Engineer: The target is Carrier domain-containing protein: MWDPQFEQILRDYLPFLSADEPLTEDINLREHGLDSLAMVELLANLENAFAVRFVDEALKLETFQSPGVLWSTLSGLTAANA

The starting antibody Fv, numbered sequentially along each chain, is: VH: QVQLQHSGGGLEQPGGSLRISCAASGFTSSNARDSWVRQAPGKGLQWVSTISGSGALTHYADSVRGRFTVSRDTSKNMVYLQMNSLRVEDTALYYCVKEKPPEDFWGQGTLVTVSS VL: DIQMTQSPATLSVSPGETVTLSCRASQSVGRFLAWYRHKAGQAPMILVSGASYRASGAPARFSGSGYGTEFTLTITSLQSEDFAVYYCLQEEDLIGTFGQGTKVEVK

The predicted pose of the binder on its target:
Amino acid sequence: MWDPQFEQILRDYLPFLSADEPLTEDINLREHGLDSLAMVELLANLENAFAVRFVDEALKLETFQSPGVLWSTLSGLTAANA
Amino acid sequence: QVQLQHSGGGLEQPGGSLRISCAASGFTSSNARDSWVRQAPGKGLQWVSTISGSGALTHYADSVRGRFTVSRDTSKNMVYLQMNSLRVEDTALYYCVKEKPPEDFWGQGTLVTVSS
Amino acid sequence: DIQMTQSPATLSVSPGETVTLSCRASQSVGRFLAWYRHKAGQAPMILVSGASYRASGAPARFSGSGYGTEFTLTITSLQSEDFAVYYCLQEEDLIGTFGQGTKVEVK
């Protein structure tokens, strides 16, 4: 399960996921409206909110495949900074 | 009620500069992107530029890259298009668009005319 | 560069008819396709985004479908305000691309 702030940020970039639909770890982010510009914006927003940088392997398209993959990548980066 | 109010259009000579602007009211989302779309006389719609919700990213159609600059003043809810090195082909009705899918909001447009 | 091609270029129909407009992309745009109605003297009005999500201000007679490279807009029971130019827009990339438009005119 992920930080509530992560979900709050991510939902802003998923216009085709309604407010009453659950954000599950396996949903396809692009199918719910995460286009190329939104992906870059989401990256920047998460970097700022969690004080991390997505570098090297974290900058793969697969990272933005689903909430579960994205959170796993993000939480790994925050743990490395601790 | 979202409303977009245009200003700054007019007549300019080729090679000249003009800044057009768009004021938003009634809009409360901070993640909306702003775009400029134009329609030349007798032509279809053409996407011109976009500025991301944060303002950190801008993108331009090839025909205007290097000559036009999109910017935003969030404190005034204003979006600008600075148009330099104007060409006759830039003559068009210019719309500002605020995008929050599945919705968007359009101004009524401002006319830019470039002629000798 | 993604090119958007609309067909037909012009459609002459009577009020009350059901019509289908087509839009084709030169490469896959996934679901990132919107439809607009543009009446002379007015700003364009979004009808559909994400290929099939009708905008809240759009009448229920409008519906969109498609994925990848082939998309359609269906208008059931055409009204007088529907005689206009229709545009598709792809926004899969960082920049948008409009189709050239389909003019729907009264027969």

Analyst: Every structure and binding effect here is computed from a model's assessment of the predicted interface, rather than measured.

Engineer: The first step pairs H:P102M in the heavy chain with L:E92W in the light chain. What happens?

Analyst: H:P102 grazes target F16, while L:E92 forms a salt bridge with target R30 and a backbone hydrogen bond to S36. Predicted binding is far weaker. No reliable pose emerges, but losing the charge pair may contribute.

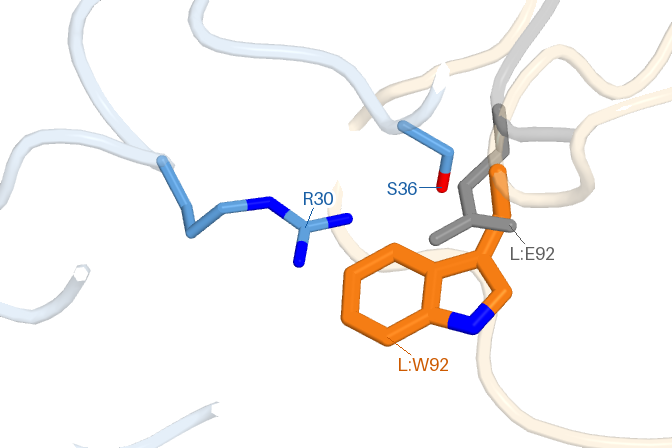
L:E92W is shown with target R30 and S36, with the old side chain gray, the new one orange and target residues blue. In every panel, a dashed line is a polar contact in that particular model; the discussion ignores those that don't recur across predictions.

Engineer: What about H:P101L with L:G50Y?

Analyst: H:P101 rests against target P15, and L:G50 brushes F16. The pair is expected to hurt. The pose is uncertain, so crowding by the larger side chains is only a guess.

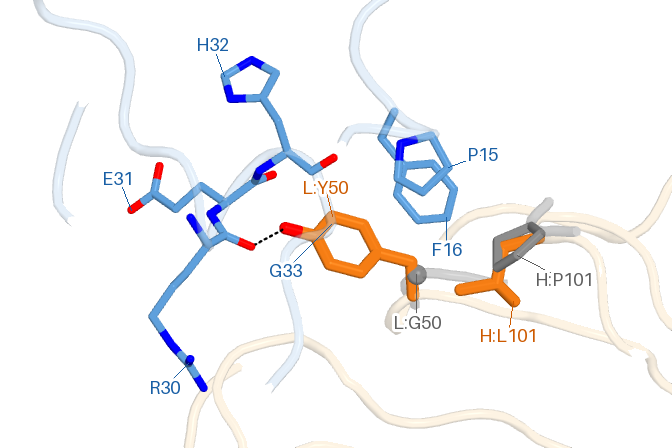
L:G50Y and H:P101L appear with target P15, F16, R30, E31, H32 and G33.

Engineer: And H:R33I with L:F32Y?

Analyst: H:R33 pairs with target D35 and touches L37; L:F32 lies across target R30, G33, L34 and D35. These mutations are predicted to impair binding severely, leaving no dependable pose. Isoleucine cannot form the salt bridge, a plausible cause.

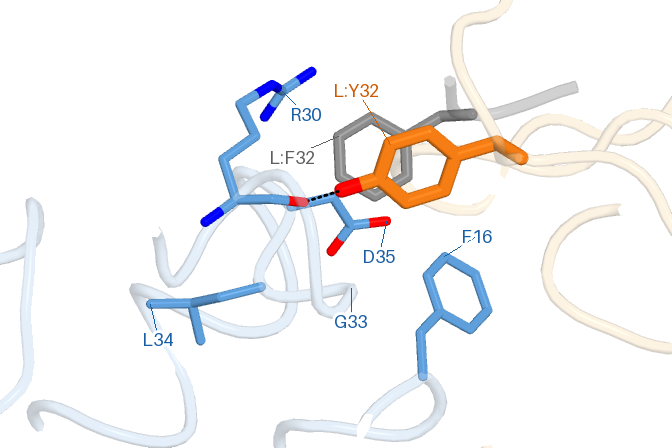
L:F32Y is shown with target F16, R30, G33, L34 and D35.

Engineer: How do H:S52G and H:P101I fare?

Analyst: H:S52 contacts target L37 and hydrogen bonds to E41, while H:P101 meets P15. Predicted binding is about the same, so the parent sequence stays. Glycine loses the hydrogen bond, but isoleucine touches both target P15 and F16, and L:R31 also reaches F16. Losses and gains may cancel.

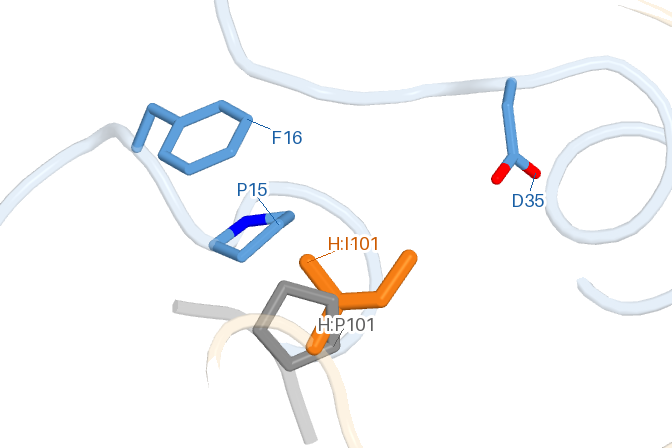
H:P101I appears with target P15, F16 and D35.

Engineer: What follows from L:Y53R and L:L94S?

Analyst: L:Y53 sits against target F16, and L:L94 against S36 and L37. By the model, this variant is much less likely to bind. Its placement is unresolved, though both mutations put more polar groups where hydrophobic contacts were.

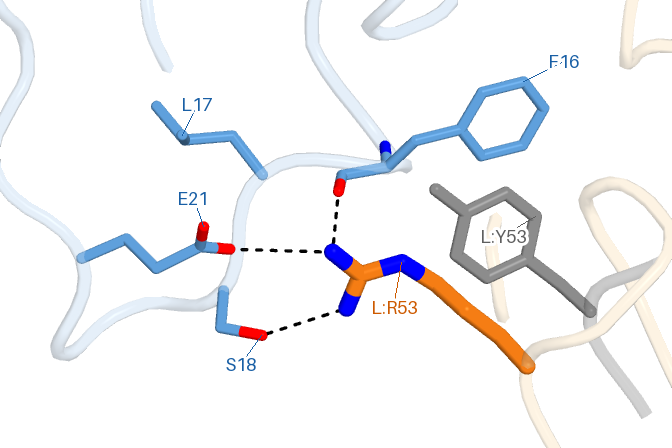
L:Y53R is shown with target F16, L17, S18 and E21.

Engineer: What about H:R33K with L:Y53H?

Analyst: The arginine engages target D35 and L37, and the tyrosine F16. The pair is predicted to diminish binding, without a trustworthy pose. Lysine keeps the charge but may lack arginine's geometry, or histidine may cover F16 less well.

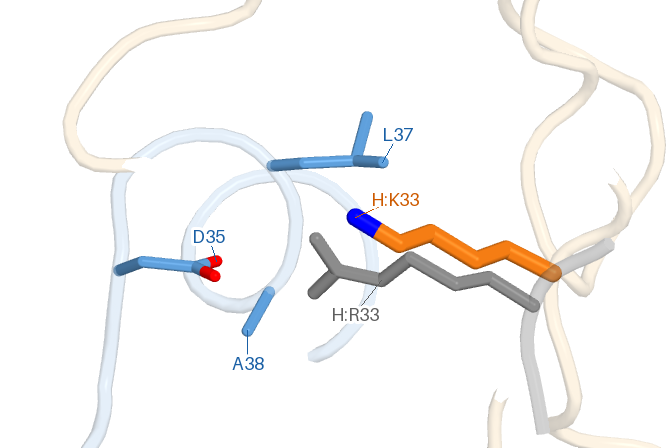
H:R33K appears with target D35, L37 and A38.

Engineer: And H:N31Y with L:D93G?

Analyst: H:N31, in CDR-H1, hydrogen bonds to target D12; L:D93, in CDR-L3, grazes S36. Predicted binding is stronger, and this becomes the parent sequence. The tyrosine rests on target Y13 and the glycine makes a backbone hydrogen bond to D35, although L:F32 loses target L34 and L:E92 its backbone bond to S36. Aromatic packing could be responsible, as could removing a negative charge near D35.

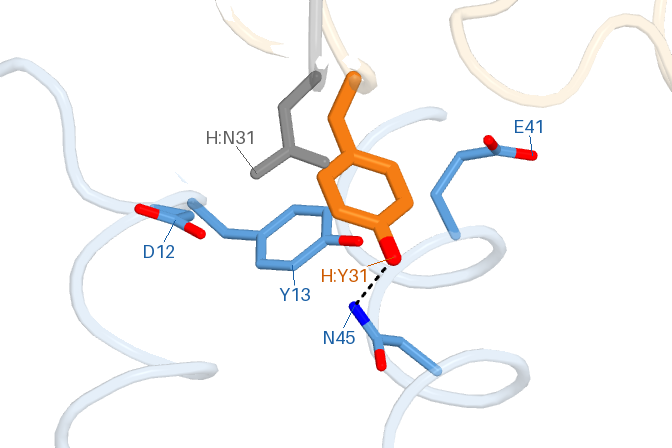
H:N31Y is shown with target D12, Y13, E41 and N45.

Engineer: What do H:A56S and H:E99R do?

Analyst: Neither original residue touches the target consistently. Together the mutations are predicted to boost binding, and both join the parent sequence. H:S56 only brushes target E41, and H:R99 has no lasting contact. Elsewhere, H:S30 now meets target Y13, while H:Y31 gains A38 and a hydrogen bond to the G33 backbone. The effect may be indirect, through the positioning of CDR-H1.

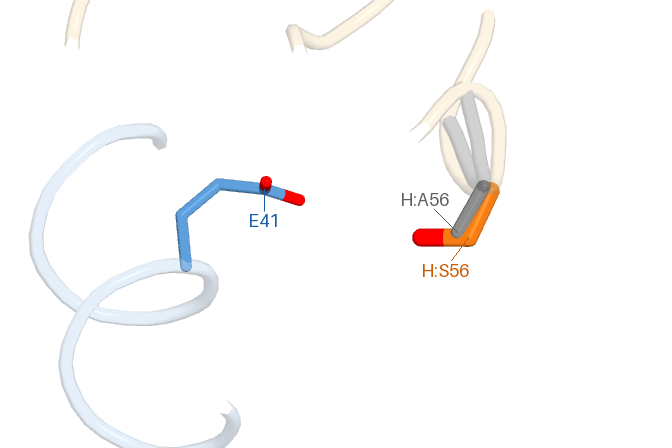
H:A56S appears with target E41.

Engineer: How about L:Y53W with L:E91K?

Analyst: L:Y53 covers target F16, and L:E91 lightly touches D35. This step is expected to hurt. Tryptophan keeps the F16 contact, while lysine finds no steady partner. L:R31 gains a bond to the target E31 backbone, but H:S30 loses Y13 and H:Y31 loses P15 and G33. That loosening of CDR-H1 may outweigh the gain.

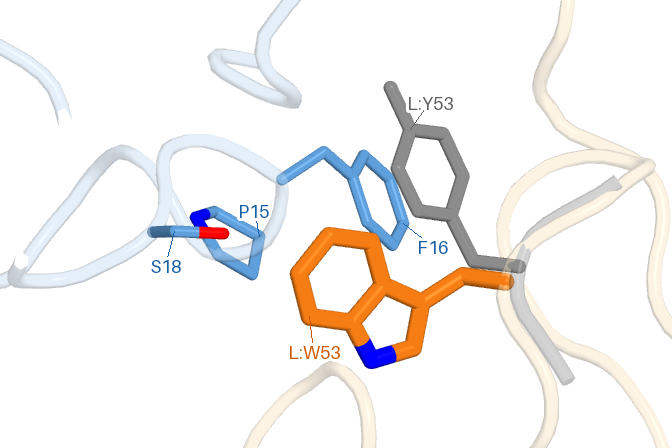
L:Y53W is shown with target P15, F16 and S18.

Engineer: And H:Y31N with L:Y53R?

Analyst: H:Y31 contacts target Y13, P15, A38 and the G33 backbone; L:Y53 contacts F16. Predicted binding is weaker. Asparagine keeps Y13 and bonds to the target D12 backbone, and arginine touches F16 and bonds to its backbone. These bonds apparently cannot replace the broader reach of H:Y31, though either mutation could be responsible.

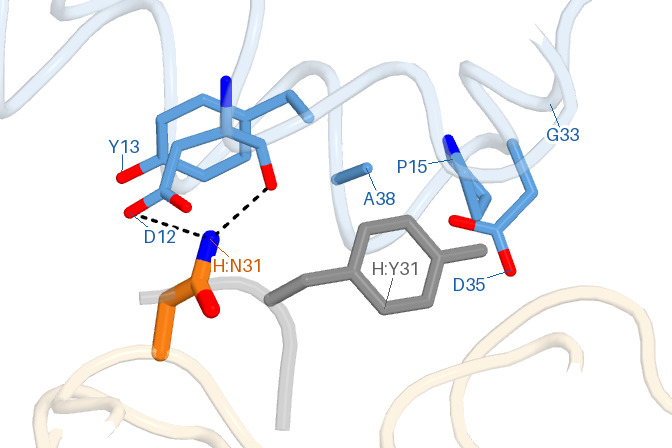
H:Y31N appears with target D12, Y13, P15, G33, D35 and A38.

Engineer: What comes of H:P101V and L:G93N?

Analyst: In this parent sequence, H:P101 touches target P15 and F16, and L:G93 bonds to D35. The mutations are predicted to diminish binding sharply. Valine retains both contacts, but asparagine loses D35, and CDR-H1 again loosens. Glycine may permit a backbone shape that asparagine disfavors.

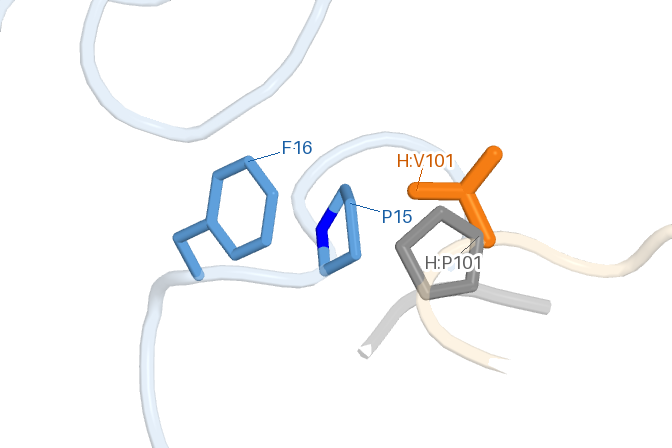
H:P101V is shown with target P15 and F16.

Engineer: What about L:S49H with L:G93R?

Analyst: Framework residue L:S49 skims target F16, and L:G93 supplies that D35 bond. The model makes this variant far less likely to bind and cannot place it reliably. Even a positive charge near acidic D35 may be no substitute for glycine's flexibility, though histidine could also interfere.

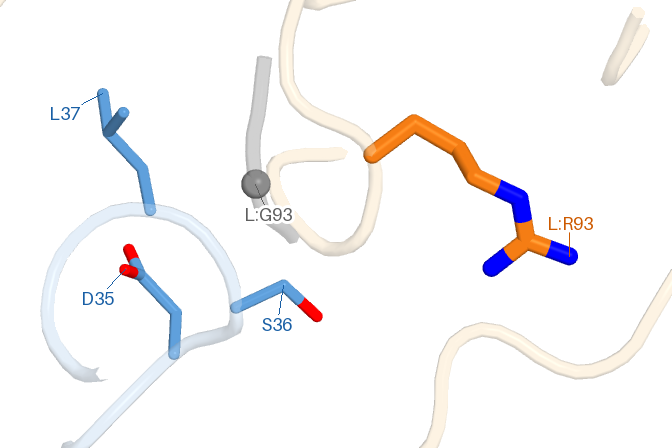
L:G93R appears with target D35, S36 and L37.

Engineer: And L:S49P with L:Y53P?

Analyst: Both original residues touch target F16, the serine only faintly. This step is predicted to impair binding. Both prolines contact F16 and other contacts appear, yet CDR-H1 suffers the same losses. Restricting the backbone around CDR-L2 may shift how the antibody sits.

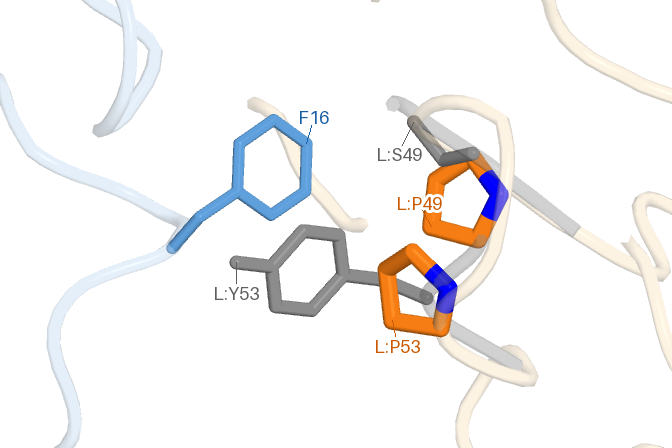
L:Y53P and L:S49P are shown with target F16.

Engineer: How do H:L57M and L:F32P fare?

Analyst: H:L57 lies against target L37 and V40, and L:F32 against R30, G33 and D35. They are expected to hurt greatly. There is no clear pose to explain why, but proline would remove a broad aromatic surface and might distort CDR-L1.

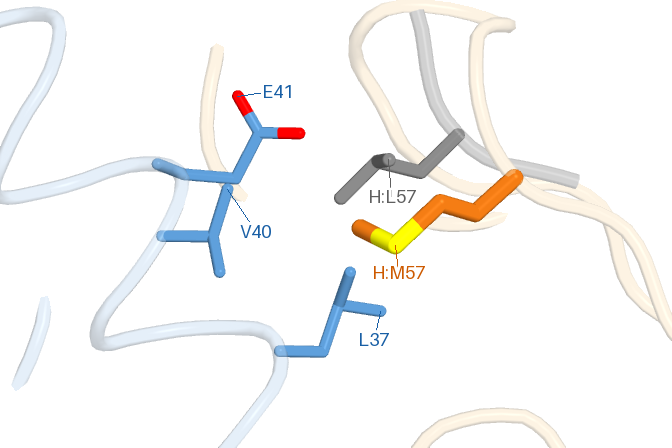
H:L57M appears with target L37, V40 and E41.

Engineer: What happens with H:S54Y and H:P101K?

Analyst: H:S54 hydrogen bonds to target E41, and H:P101 meets P15 and F16. Predicted binding is weaker. The tyrosine reaches target E41, A44, N45 and N48, and lysine forms a salt bridge with D35 but gives up F16. Meanwhile, H:S30 and H:Y31 lose target Y13, and H:Y31 loses P15. The new contacts seem to come at the expense of more useful packing.

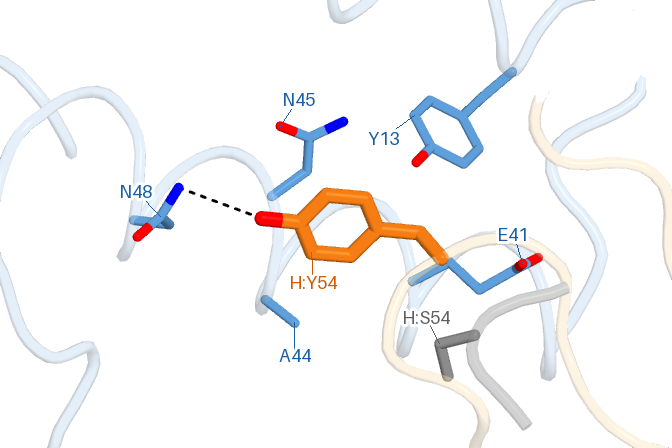
H:S54Y is shown with target Y13, E41, A44, N45 and N48.

Engineer: And H:S52I with H:P102K?

Analyst: H:S52 touches target L37 and bonds to E41; H:P102 grazes P15 and F16. The pair is predicted to impair binding greatly. Isoleucine contacts L37 and E41 without the hydrogen bond, lysine stays peripheral, and CDR-H1 loosens. Glycine also lost this bond in an earlier, neutral pair, so nonpolar bulk beside E41, or losing the proline, may matter more.

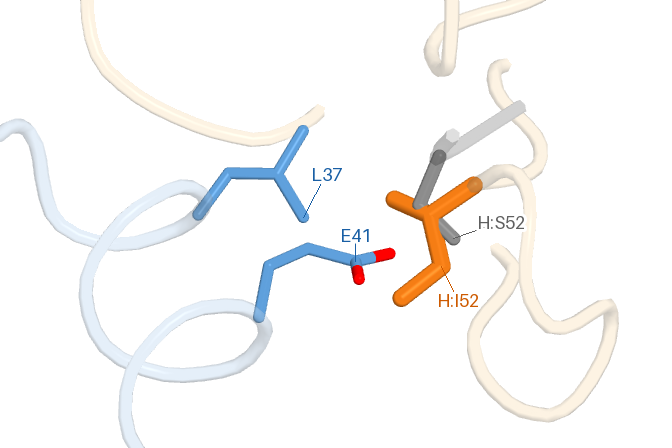
H:S52I appears with target L37 and E41.

Engineer: Which design is best overall?

Analyst: The one carrying H:N31Y, H:A56S, H:E99R and L:D93G, whose predicted binding is far stronger than at the start: VH: QVQLQHSGGGLEQPGGSLRISCAASGFTSSYARDSWVRQAPGKGLQWVSTISGSGSLTHYADSVRGRFTVSRDTSKNMVYLQMNSLRVEDTALYYCVKRKPPEDFWGQGTLVTVSS VL: DIQMTQSPATLSVSPGETVTLSCRASQSVGRFLAWYRHKAGQAPMILVSGASYRASGAPARFSGSGYGTEFTLTITSLQSEDFAVYYCLQEEGLIGTFGQGTKVEVK

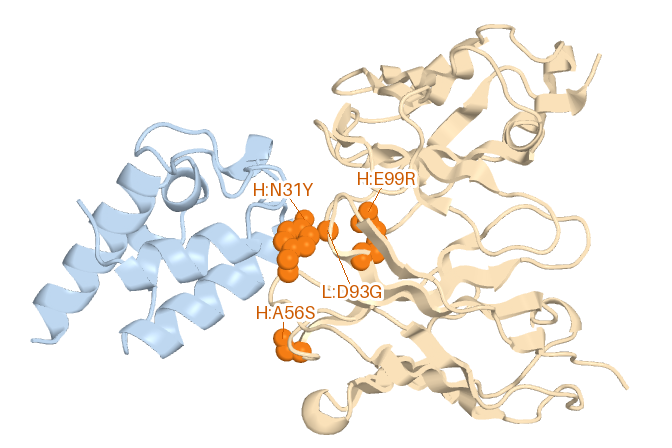
The whole final complex shows the target in pale blue and the binder in pale orange, with side chains that differ from the start as orange spheres.

Engineer: What does this target want from a binder?

Analyst: The predictions favor tyrosine at H:31, spanning target Y13, P15, G33 and A38, and glycine at L:93, whose backbone reaches D35. They retain complementary charges: H:R33 against target D35, L:R31 against E31 and L:E92 against R30. Small hydroxyl side chains at H:52 and H:54 bond to target E41, and L:Y67 bonds to E31. Aromatic L:F32 covers the target surface around G33, L:Y53 and H:P101 cover the P15 and F16 loop, and leucines H:L57 and L:L94 meet helical L37.

Because the mutations come in pairs, individual preferences remain inferences. Still, the predictions argue against disrupting the salt bridges, replacing those aromatics, or adding bulk at L:93 or H:52. They also disfavor new contacts that cost CDR-H1 its hold on the target.